# Refining a Nanobody Against a Beta-Lactamase Hydrolase-Like Protein Phosphatase-Like Domain-Containing Protein

Target, a beta-lactamase hydrolase-like protein phosphatase-like domain-containing protein: MSRPRWLSNLLAVFTGAAAAATPAQKALEHLPDARFPAVHRVVSGCLLARDIPLLTRGQVCEVINLRQAGETPDFVEGAAVAAAGIAYCHLPIGGAADLTRANVEKFDQLLRAAGDQLTLVHCASGNRVGAMVALRAAWIEGKSTSEAIAEGQRWGLKGLAPEVRARLKQDAEA

Starting nanobody, the first parent sequence, numbered straight through from its first residue: QVQLQESGGGLVQPGGSLRLSCAASGTIVSLSSMGWYRQAPGKERELVASISFSGDIIYAESVEGRFTISRDNVKNTLYLQMNSLKPEDTAMYYCRDLRRGSWGQGTQVTVSS

Computed backbone of the complex, before any changes:
């Protein structure tokens, strides 16, 4: 079933960066390493206290933080996000060892629960977010390895790509 | 349509306890992110405690160790247990559905000798 042409044009305008961006969209473009890989989804790097007002102006409804505790010992992100009236979820992914089917299933549940609410997903640079998205695309959504990696890269996948490929190769050999 | 009904406020002496309840309809408390906020006279509304649908709990520094947020799936109700109450806890307390942006009408808590 194809979408109506006028809806596609409207969505392109809302997601296009070249047009007159709304104040909300402009605020989110100032987040560190900001990416807009899908409607209702923003990816960024590490948040600092000064970034929280950007989330409010950007109308962010929820934050999913993939960083481990202690990566920013002087900033209690959860408290700051909740004080701003924004929902906060924490799923710590430290690195390749945490790229597990169990964690990807938890990540999938968080994204499905977010629905069409504007959600910020972040780690230090987006790399871990991209890795989790790639594994979700393959393991949960059934996409090919090449499609999964391409999607992960849109969300920030970088140096973890070989680890993602290795895990997807193991699954295919079964 | 989300409706949130707070209850359990009242007048209490310093050091006392109260338990606030927020009965919800039009939303499922265990499948949403919920919070308690308060507003003292002349001040801005501030966070007291929140619990995400995934169970992540956050307390304001001023209440940590004294207040406990919880929820009951059967009753579809959010709770705030407030112990060791201080005069500075005096405020109107509001329940919020963070996912839908909805607020309750509030319940007054007054801590005075």
């Amino acid at each position: 079933m194809s979408r109506p042409r006028w809806l596609s044009n409207l969505l392109a305008v809302f997601t296009g960066a070249a047009a007159a961006a709304t104040p909300a969209q402009k605020a989110l473009e100032h987040l560190p390493d900001a990416r807009f890989p899908a409607v209702h989804r923003v990816v960024s790097g590490c948040l600092l206290a000064r970034d929280i007002p950007l989330l409010t102006r950007g109308q962010v409804c929820e934050v999913i933080n993939l960083r481990q505790a202690g990566e920013t010992p002087d900033f209690v992100e959860g408290a700051a996000v909740a004080a701003a009236g924004i929902a906060y979820c924490h799923l710590p992914i430290g690195g390749a060892a945490d790229l597990t089917r169990a964690n990807v299933e938890k990540f999938d549940q968080l994204l499905r629960a977010a629905g069409d609410q504007l959600t910020l997903v972040h780690c230090a640079s987006g790399n871990r977010v991209g890795a989790m998205v790639a594994l979700r695309a393959a393991w949960i959504e059934g996409k090919s390895t090449s499609e999964a990696i391409a999607e992960g890269q849109r969300w920030g996948l970088k140096g973890l790509a070989p680890e993602v490929r290795a895990r997807l190769k193991q699954d295919a050999e079964a | 349509q989300v409706q949130l009904q707070e209850s359990g406020g009242g007048l209490v002496q310093p050091g006392g306890s109260l338990r606030l309840s927020c009965a919800a309809s039009g939303t499922i408390v265990s499948l949403s992110s919920m919070g308690w906020y308060r507003q003292a006279p002349g001040k801005e509304r501030e966070l007291v405690a929140s619990i995400s649908f995934s169970g992540d709990i956050i307390y304001a520094e001023s209440v940590e160790g004294r207040f406990t947020i919880s929820r009951d799936n059967v009753k579809n109700t959010l709770y705030l247990q407030m112990n060791s109450l201080k005069p500075e806890d005096t405020a109107m307390y509001y329940c919020r559905d963070l996912r839908r942006g909805s607020w309750g009408q509030g319940t007054q808590v007054t801590v005075s000798s």

The structures and binding effects below were all computed from models, not measured, so each one should be read as a prediction.

## 1. S52->R

The first mutant changed one residue in CDR2, the binder's second variable loop. In the parent sequence, the small, polar S52 made only slight contact with target residues Y88 and C89. The substitution put a long, positively charged side chain there.

It was predicted to impair binding, so S52 stayed. The model did not place R52 reliably, and no new contact can be credited to it. One plausible reason is size: a spot touched so lightly may have had little use for a much larger side chain.

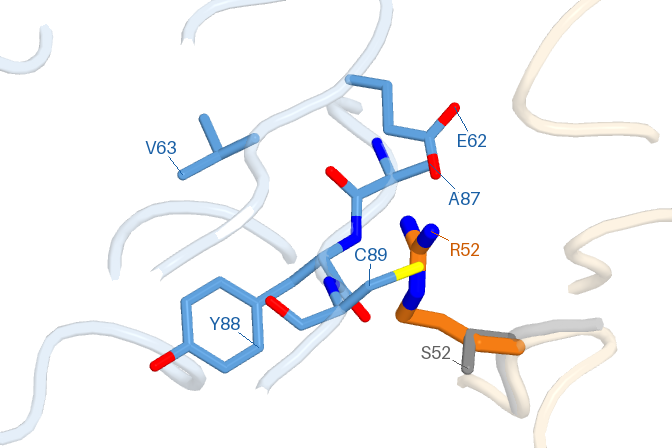
Close-up of S52->R laid onto the parent sequence's pose, with the old side chain in gray, the new one in orange and target residues E62, V63, A87, Y88 and C89 in blue. Each close-up shows one of several predicted models, with close polar atoms joined by dashes; only those that persist from model to model count as bonds in the text.

## 2. S33->G + S52->L

This mutant paired a CDR1 substitution with one in CDR2. The binder's S33 grazed target A87, while S52 lightly touched target Y88 and C89. G33 removed a side chain altogether; L52 replaced a small polar one with a larger, greasy one.

The pair was disfavored by the calculation, and neither substitution was carried forward. Neither new residue had a dependable modelled position. Because the two changes came together, the loss cannot be assigned to either, and the contacts do not explain it.

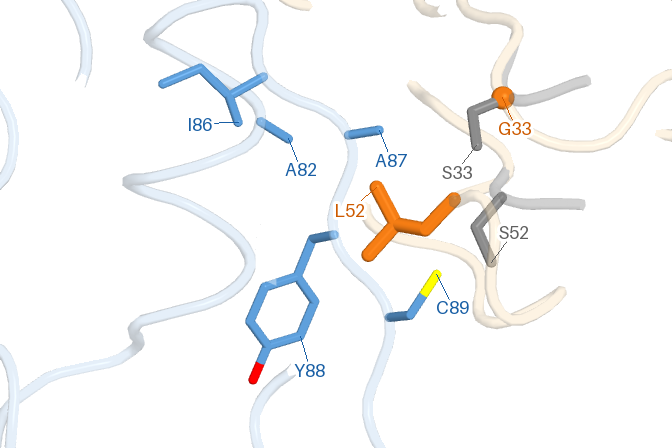
Close-up of S33->G + S52->L laid onto the parent sequence's pose, with target residues A82, I86, A87, Y88 and C89.

## 3. S33->L

Here S33 in CDR1 was changed alone. Its contact with target A87 was slight, and leucine offered more hydrophobic surface beside that alanine.

The modelled interface deteriorated, and the parent sequence kept S33. L33 had no settled placement in the model, so the hoped-for greasy contact cannot be claimed. Leucine's extra bulk may simply have fitted poorly beside A87.

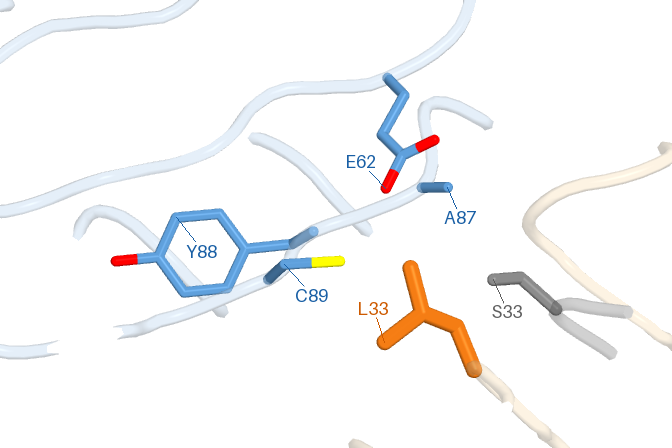
Close-up of S33->L, with target residues E62, A87, Y88 and C89.

## 4. S50->L

S50 lies at the start of CDR2, where it made minor contact with target A82, a helix residue. Leucine is larger and hydrophobic, which on paper suits an alanine neighbor.

The mutant was nevertheless predicted to bind more weakly than the parent sequence, which remained unchanged. L50 could not be positioned with confidence, and the contacts offer no clear explanation. A hydrophobic neighbor alone did not make a hydrophobic substitution favorable.

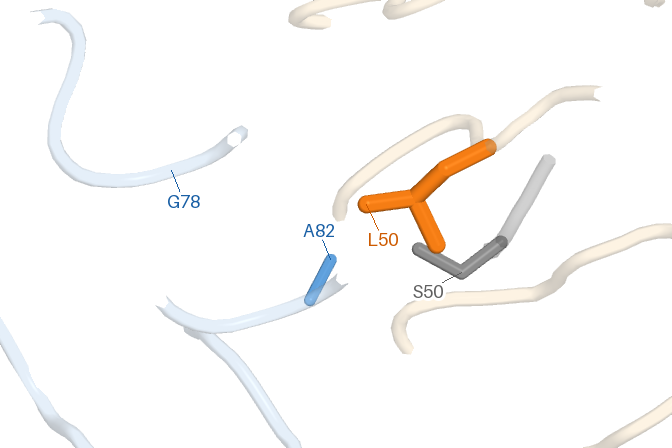
Close-up of S50->L, with target residues G78 and A82.

## 5. S50->Y + S54->G

Two CDR2 serines changed together. S50 still had only its slight contact with target A82, and S54 lightly met target C89 and L110. Tyrosine brought an aromatic ring and a hydroxyl group to position 50, while glycine left position 54 without a side chain.

The calculation strongly favored this mutant, predicting a large gain in binding. Both substitutions were carried into a new parent sequence. Y50 packed against target A82 and Y88, and its side chain hydrogen-bonded to the backbone of Y88. G54 kept only slight contact with C89. Elsewhere, the binder's L98 gained packing on target I86, while I58 lost its packing on A82. The new tyrosine contacts are a likely source of the gain, but this mutant does not separate them from the effect of G54.

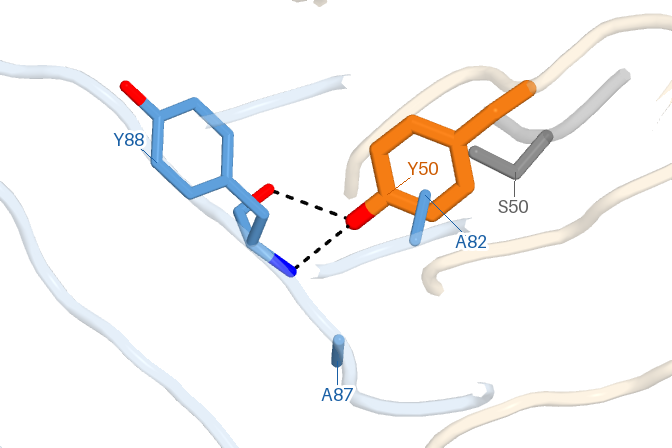
Close-up of S50->Y, with target residues A82, A87 and Y88.

## 6. S52->L + F53->E

This mutant changed two neighbors in CDR2. S52 grazed target Y88 and C89. F53 did more, packing its aromatic ring against target L110 and A113. Leucine replaced the serine, and negatively charged glutamate replaced the phenylalanine.

Binding was predicted to be much weaker, and the parent sequence kept S52 and F53. Neither replacement was placed reliably. Exchanging a greasy ring for a charge beside leucine and alanine is a reasonable suspect, although the effect of L52 was not isolated.

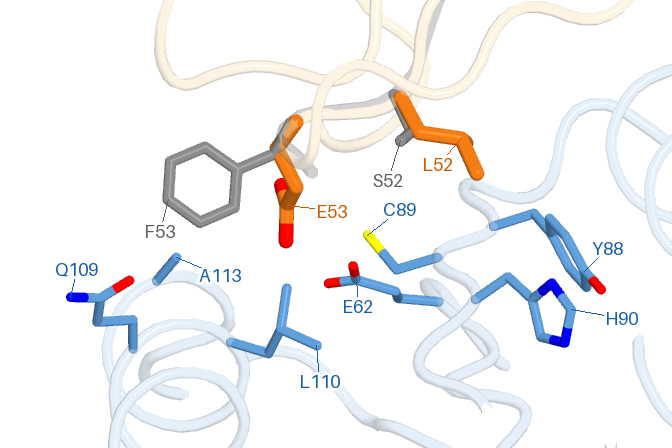
Close-up of S52->L + F53->E laid onto the parent sequence's pose, with target residues E62, Y88, C89, H90, Q109, L110 and A113.

## 7. Y50->G + L98->Y

One substitution fell in CDR2 and the other in CDR3, the third variable loop. Y50 packed on target A82 and Y88 and hydrogen-bonded to the Y88 backbone. L98 packed on target G85, I86 and A87. Glycine removed the first side chain; tyrosine made the second larger and more polar.

The pair was predicted to be strongly harmful, and both original residues were retained. No trustworthy position emerged for either new residue. Glycine cannot supply the side-chain contacts of Y50, which may account for part of the loss, but the contribution of Y98 remains unknown.

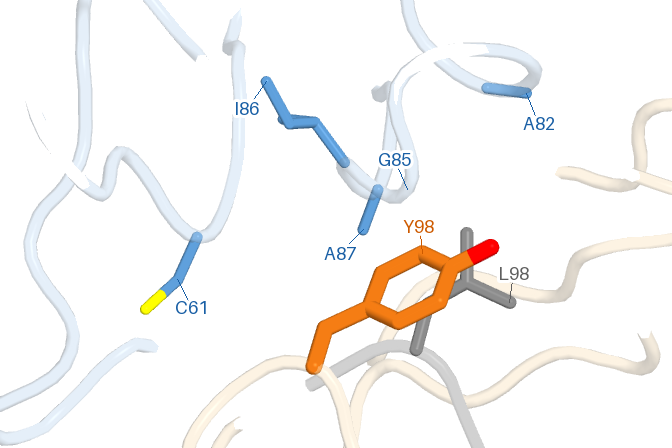
Close-up of L98->Y, with target residues C61, A82, G85, I86 and A87.

## 8. R99->L + R100->Q

Two adjacent CDR3 arginines were replaced. The R99 side chain formed a salt bridge with target E62, hydrogen-bonded to the backbone of A113 and packed on A113; its own backbone also hydrogen-bonded to Q117. R100 only grazed Q117. Both replacements, leucine and glutamine, are uncharged.

The modelled interface deteriorated sharply, so both arginines stayed. L99 packed on target E62 and A87 and retained the backbone hydrogen bond to Q117, but the salt bridge and the bond to A113 were gone. Q100 still made only slight contact with Q117. New packing by the binder's S52 on C89 and F53 on Q109 did not rescue the prediction. Losing the positive charge opposite E62 probably mattered, though the two substitutions were not tested apart.

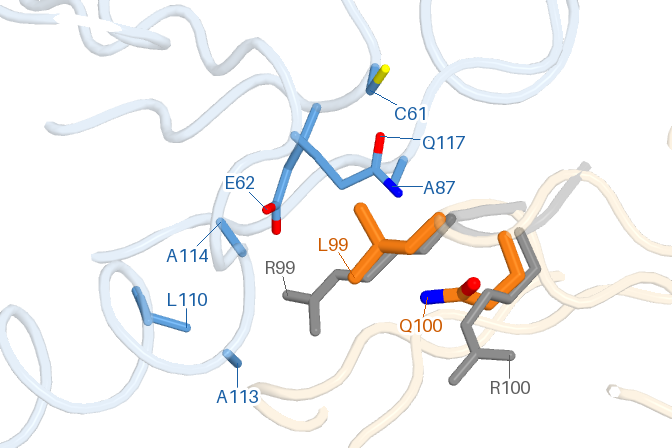
Close-up of R99->L + R100->Q, with target residues C61, E62, A87, L110, A113, A114 and Q117.

## 9. Y50->N

Y50 was now changed alone. It still packed on target A82 and Y88 and hydrogen-bonded to the Y88 backbone. Asparagine is polar and can form hydrogen bonds, but it is smaller and has no aromatic ring.

The mutant was predicted to bind far more weakly, and Y50 was kept. N50 lacked a confident placement. Polarity without the ring's broad surface was probably not enough at this position.

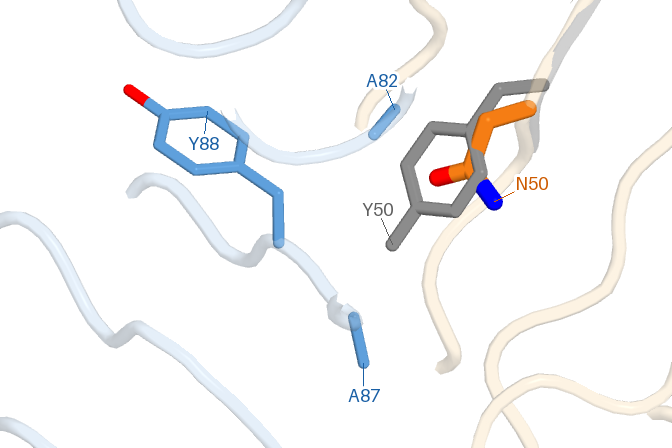
Close-up of Y50->N, with target residues A82, A87 and Y88.

## 10. G54->I

G54, in CDR2, had no side chain and made only slight contact with target C89. Isoleucine added a branched, hydrophobic one.

This substitution was predicted to be helpful, a plain improvement rather than a dramatic one, and I54 joined the parent sequence. It packed on target C89 and L110, and the neighboring F53 gained packing on Q109. The likely benefit was extra hydrophobic surface against C89 and L110.

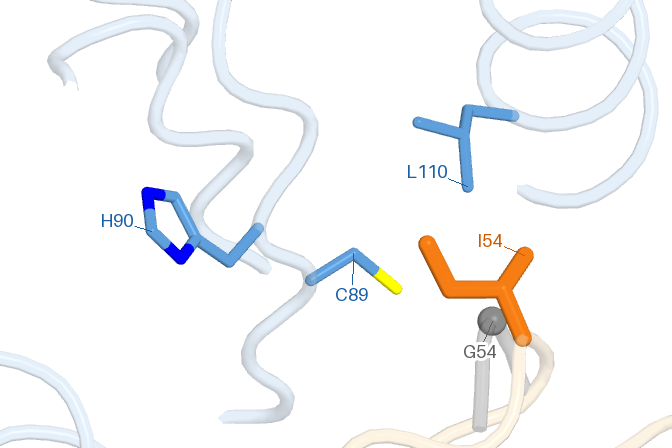
Close-up of G54->I, with target residues C89, H90 and L110.

## 11. R96->L + L98->M

Both substitutions were in CDR3. R96 packed on target G85, and L98 packed on G85, I86 and A87. Leucine removed the charge at position 96, while methionine kept position 98 hydrophobic but made it more flexible.

Binding was predicted to be greatly impaired, and neither change was adopted. L96 lost its packing on G85 and only lightly met target M1. M98 kept all three of its predecessor's contacts, yet the binder's unchanged R99 lost its hydrogen bond to the A113 backbone. That loss may have contributed, but the blame cannot be divided between the two substitutions.

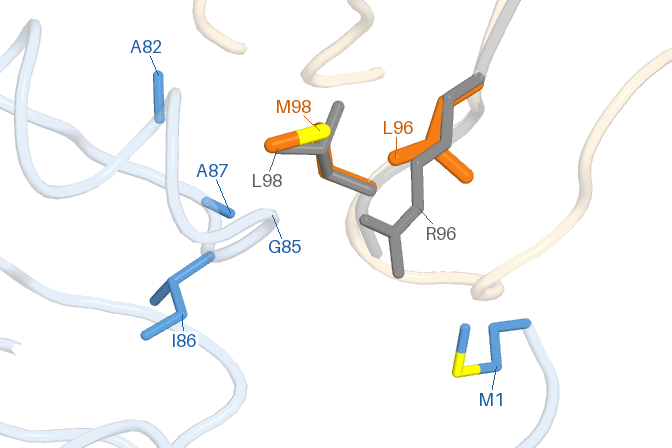
Close-up of R96->L + L98->M, with target residues M1, A82, G85, I86 and A87.

## 12. Y50->F

This was a narrow test of Y50, which packed on target A82 and Y88 and hydrogen-bonded to the Y88 backbone. Phenylalanine keeps the aromatic ring but lacks the hydroxyl group.

Even so, the calculation strongly disfavored the mutant, and Y50 remained. F50 packed on target A82, A87 and Y88, so the ring was still well used. What disappeared was the hydrogen bond to Y88, the most likely reason for the predicted loss.

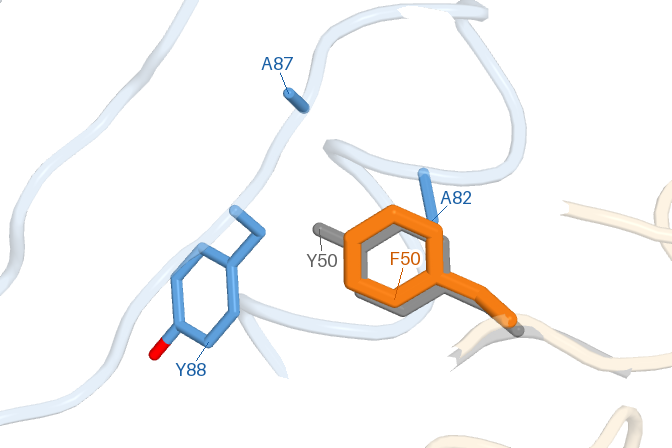
Close-up of Y50->F, with target residues A82, A87 and Y88.

## 13. Y50->R

The same CDR2 tyrosine, with its packing on target A82 and Y88 and its hydrogen bond to the Y88 backbone, was replaced by arginine. Arginine is long and can hydrogen-bond, but it is positively charged and not aromatic.

It was predicted to be very harmful, leaving the parent sequence as it was. The model gave R50 no dependable position. Its charge was probably a poor substitute for a ring beside alanine and tyrosine.

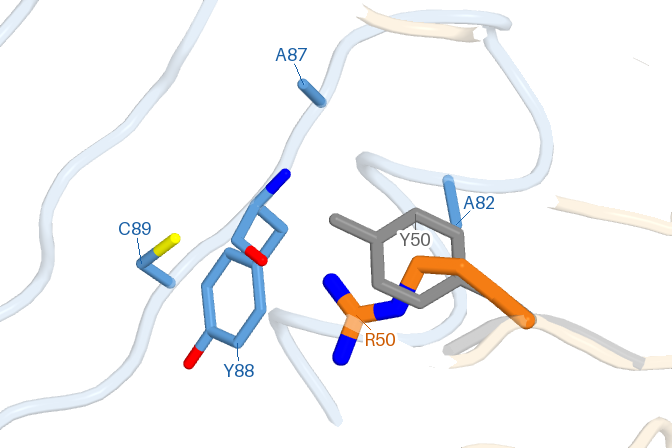
Close-up of Y50->R laid onto the parent sequence's pose, with target residues A82, A87, Y88 and C89.

## 14. Y50->S + L98->F

This mutant returned position 50 to its original serine and put phenylalanine at position 98. Y50 contributed packing on target A82 and Y88 plus the Y88 hydrogen bond; L98 packed on G85, I86 and A87.

The pair was predicted to bind much more weakly, and both substitutions were dropped. Neither S50 nor F98 was placed with confidence. Loss of the tyrosine contacts offers a partial explanation, but this mutant cannot show whether F98 helped or hurt.

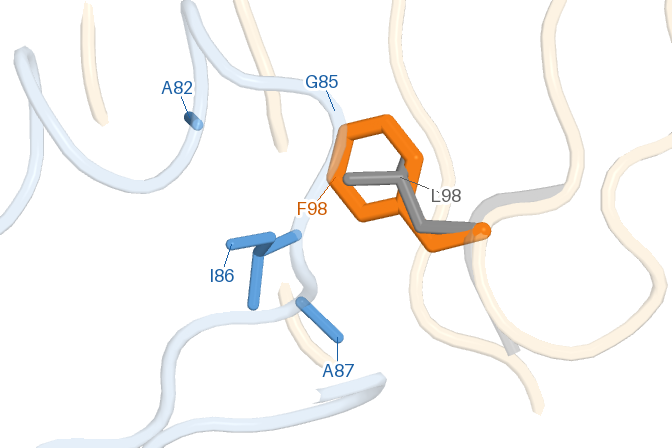
Close-up of L98->F, with target residues A82, G85, I86 and A87.

## 15. Y50->S

Serine was then tested at position 50 on its own, with L98 intact. At stake were the packing on target A82 and Y88 and the hydrogen bond to the Y88 backbone.

A large loss of binding was predicted, and Y50 stayed. S50 made only slight contact with A82. Serine has a hydroxyl group but little surface, so it probably could not replace what tyrosine provided.

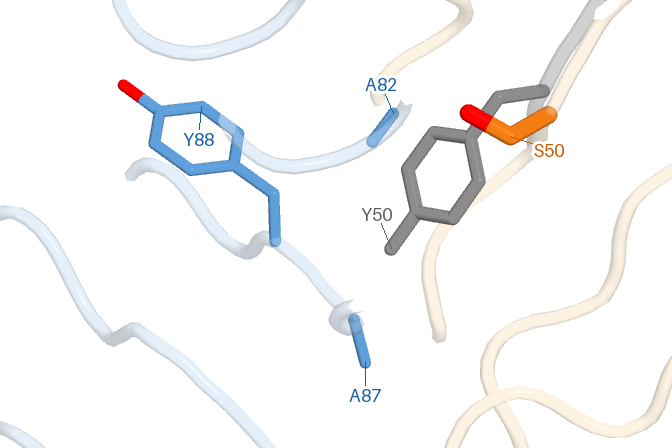
Close-up of Y50->S, with target residues A82, A87 and Y88.

## 16. Y50->D

Aspartate replaced the same tyrosine, exchanging a ring that packed on target A82 and Y88, and hydrogen-bonded to the Y88 backbone, for a short, negatively charged side chain.

The modelled interface was far poorer, and the substitution was not kept. D50 had no reliable placement. A small, charged group was probably unsuited to a position that had relied on aromatic packing.

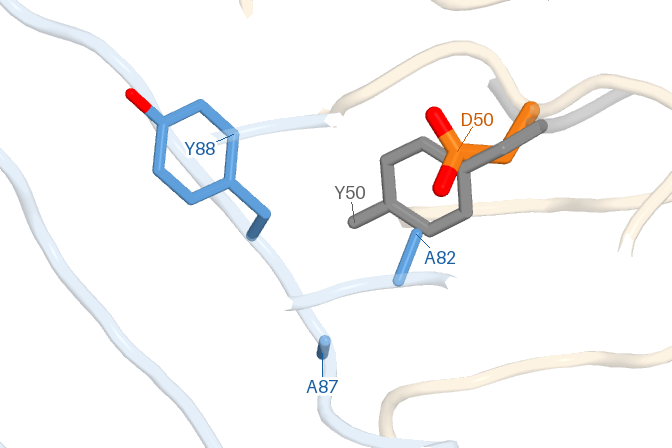
Close-up of Y50->D, with target residues A82, A87 and Y88.

## 17. S33->T + R96->L

This mutant joined CDR1 and CDR3 substitutions. S33 lightly touched target A87 and C89, while R96 packed on target G85. Threonine is slightly larger than serine but still polar; leucine removed the arginine's charge.

Together they were predicted to be severely harmful, and the parent sequence retained S33 and R96. Neither new side chain was confidently positioned. The contacts do not reveal which change was responsible.

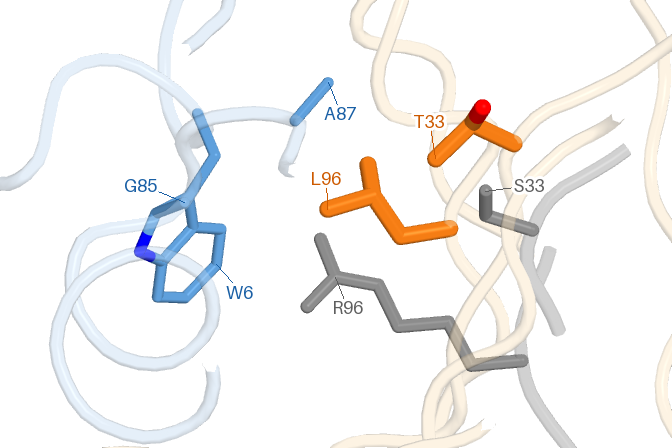
Close-up of S33->T + R96->L, with target residues W6, G85 and A87.

## 18. I58->R

I58, near the end of CDR2, packed its hydrophobic side chain on target G78, A79 and Y88. Arginine replaced it with a longer, positively charged one.

The calculation strongly disfavored the mutant, so I58 was kept. R58 could not be placed reliably. Putting a charge where a greasy side chain had packed on glycine, alanine and tyrosine probably carried a cost.

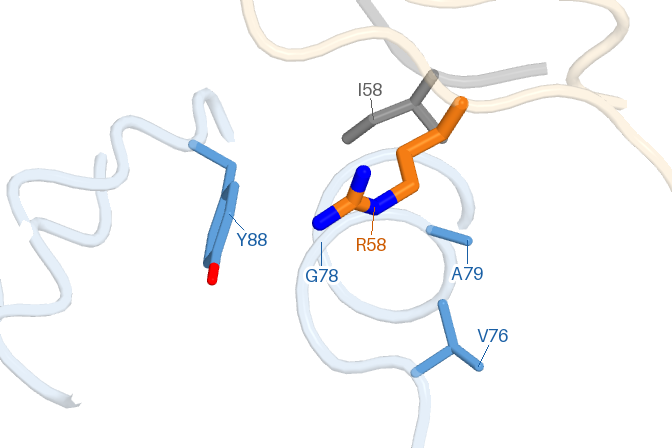
Close-up of I58->R, with target residues V76, G78, A79 and Y88.

## The best design and what this target wants

The overall best design was the mutant from trial 10, which differs from the starting nanobody by S50->Y and S54->I. It was predicted to bind far more tightly than the start, with moderate confidence in its modelled interface.

Best design: QVQLQESGGGLVQPGGSLRLSCAASGTIVSLSSMGWYRQAPGKERELVAYISFIGDIIYAESVEGRFTISRDNVKNTLYLQMNSLKPEDTAMYYCRDLRRGSWGQGTQVTVSS

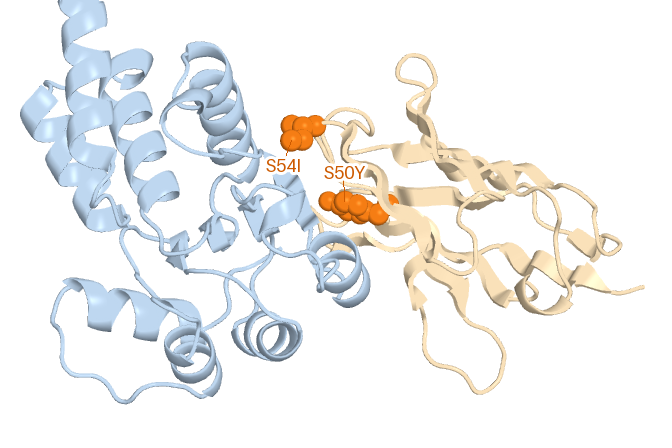
The whole final complex, with the target in pale blue, the binder in pale orange and the side chains that differ from the start, Y50 and I54, as orange spheres.

The predictions favor a binder with tyrosine at position 50. Its ring packs on target A82 and Y88, and its side chain hydrogen-bonds to the Y88 backbone. Phenylalanine kept the packing without the bond and fared much worse; asparagine, arginine, serine and aspartate also fell far short when tested alone.

Nearby, the predictions favor hydrophobic side chains: I54 against target C89 and L110, F53 against C89, Q109, L110 and A113, and I58 against G78, A79 and Y88. Charge at position 58 is best avoided. The same caution is reasonable at position 53, although glutamate was tested there only alongside S52->L.

In CDR3, R99 is worth keeping for its salt bridge with target E62 and its side-chain bond to the A113 backbone. L98 packs on G85, I86 and A87, and R96 packs on G85. Changes at these three positions accompanied large predicted losses, but always in combination, so their separate importance is less certain.

Small serines appear preferable at positions 33 and 52. Leucine at 33 and arginine at 52 were each predicted to be harmful alone; the other replacements there were tested only in pairs. Finally, Y37, L47 and D56 also contact the target through A82, A83 and H90. They were never varied, so keeping them is a cautious choice, not a tested rule.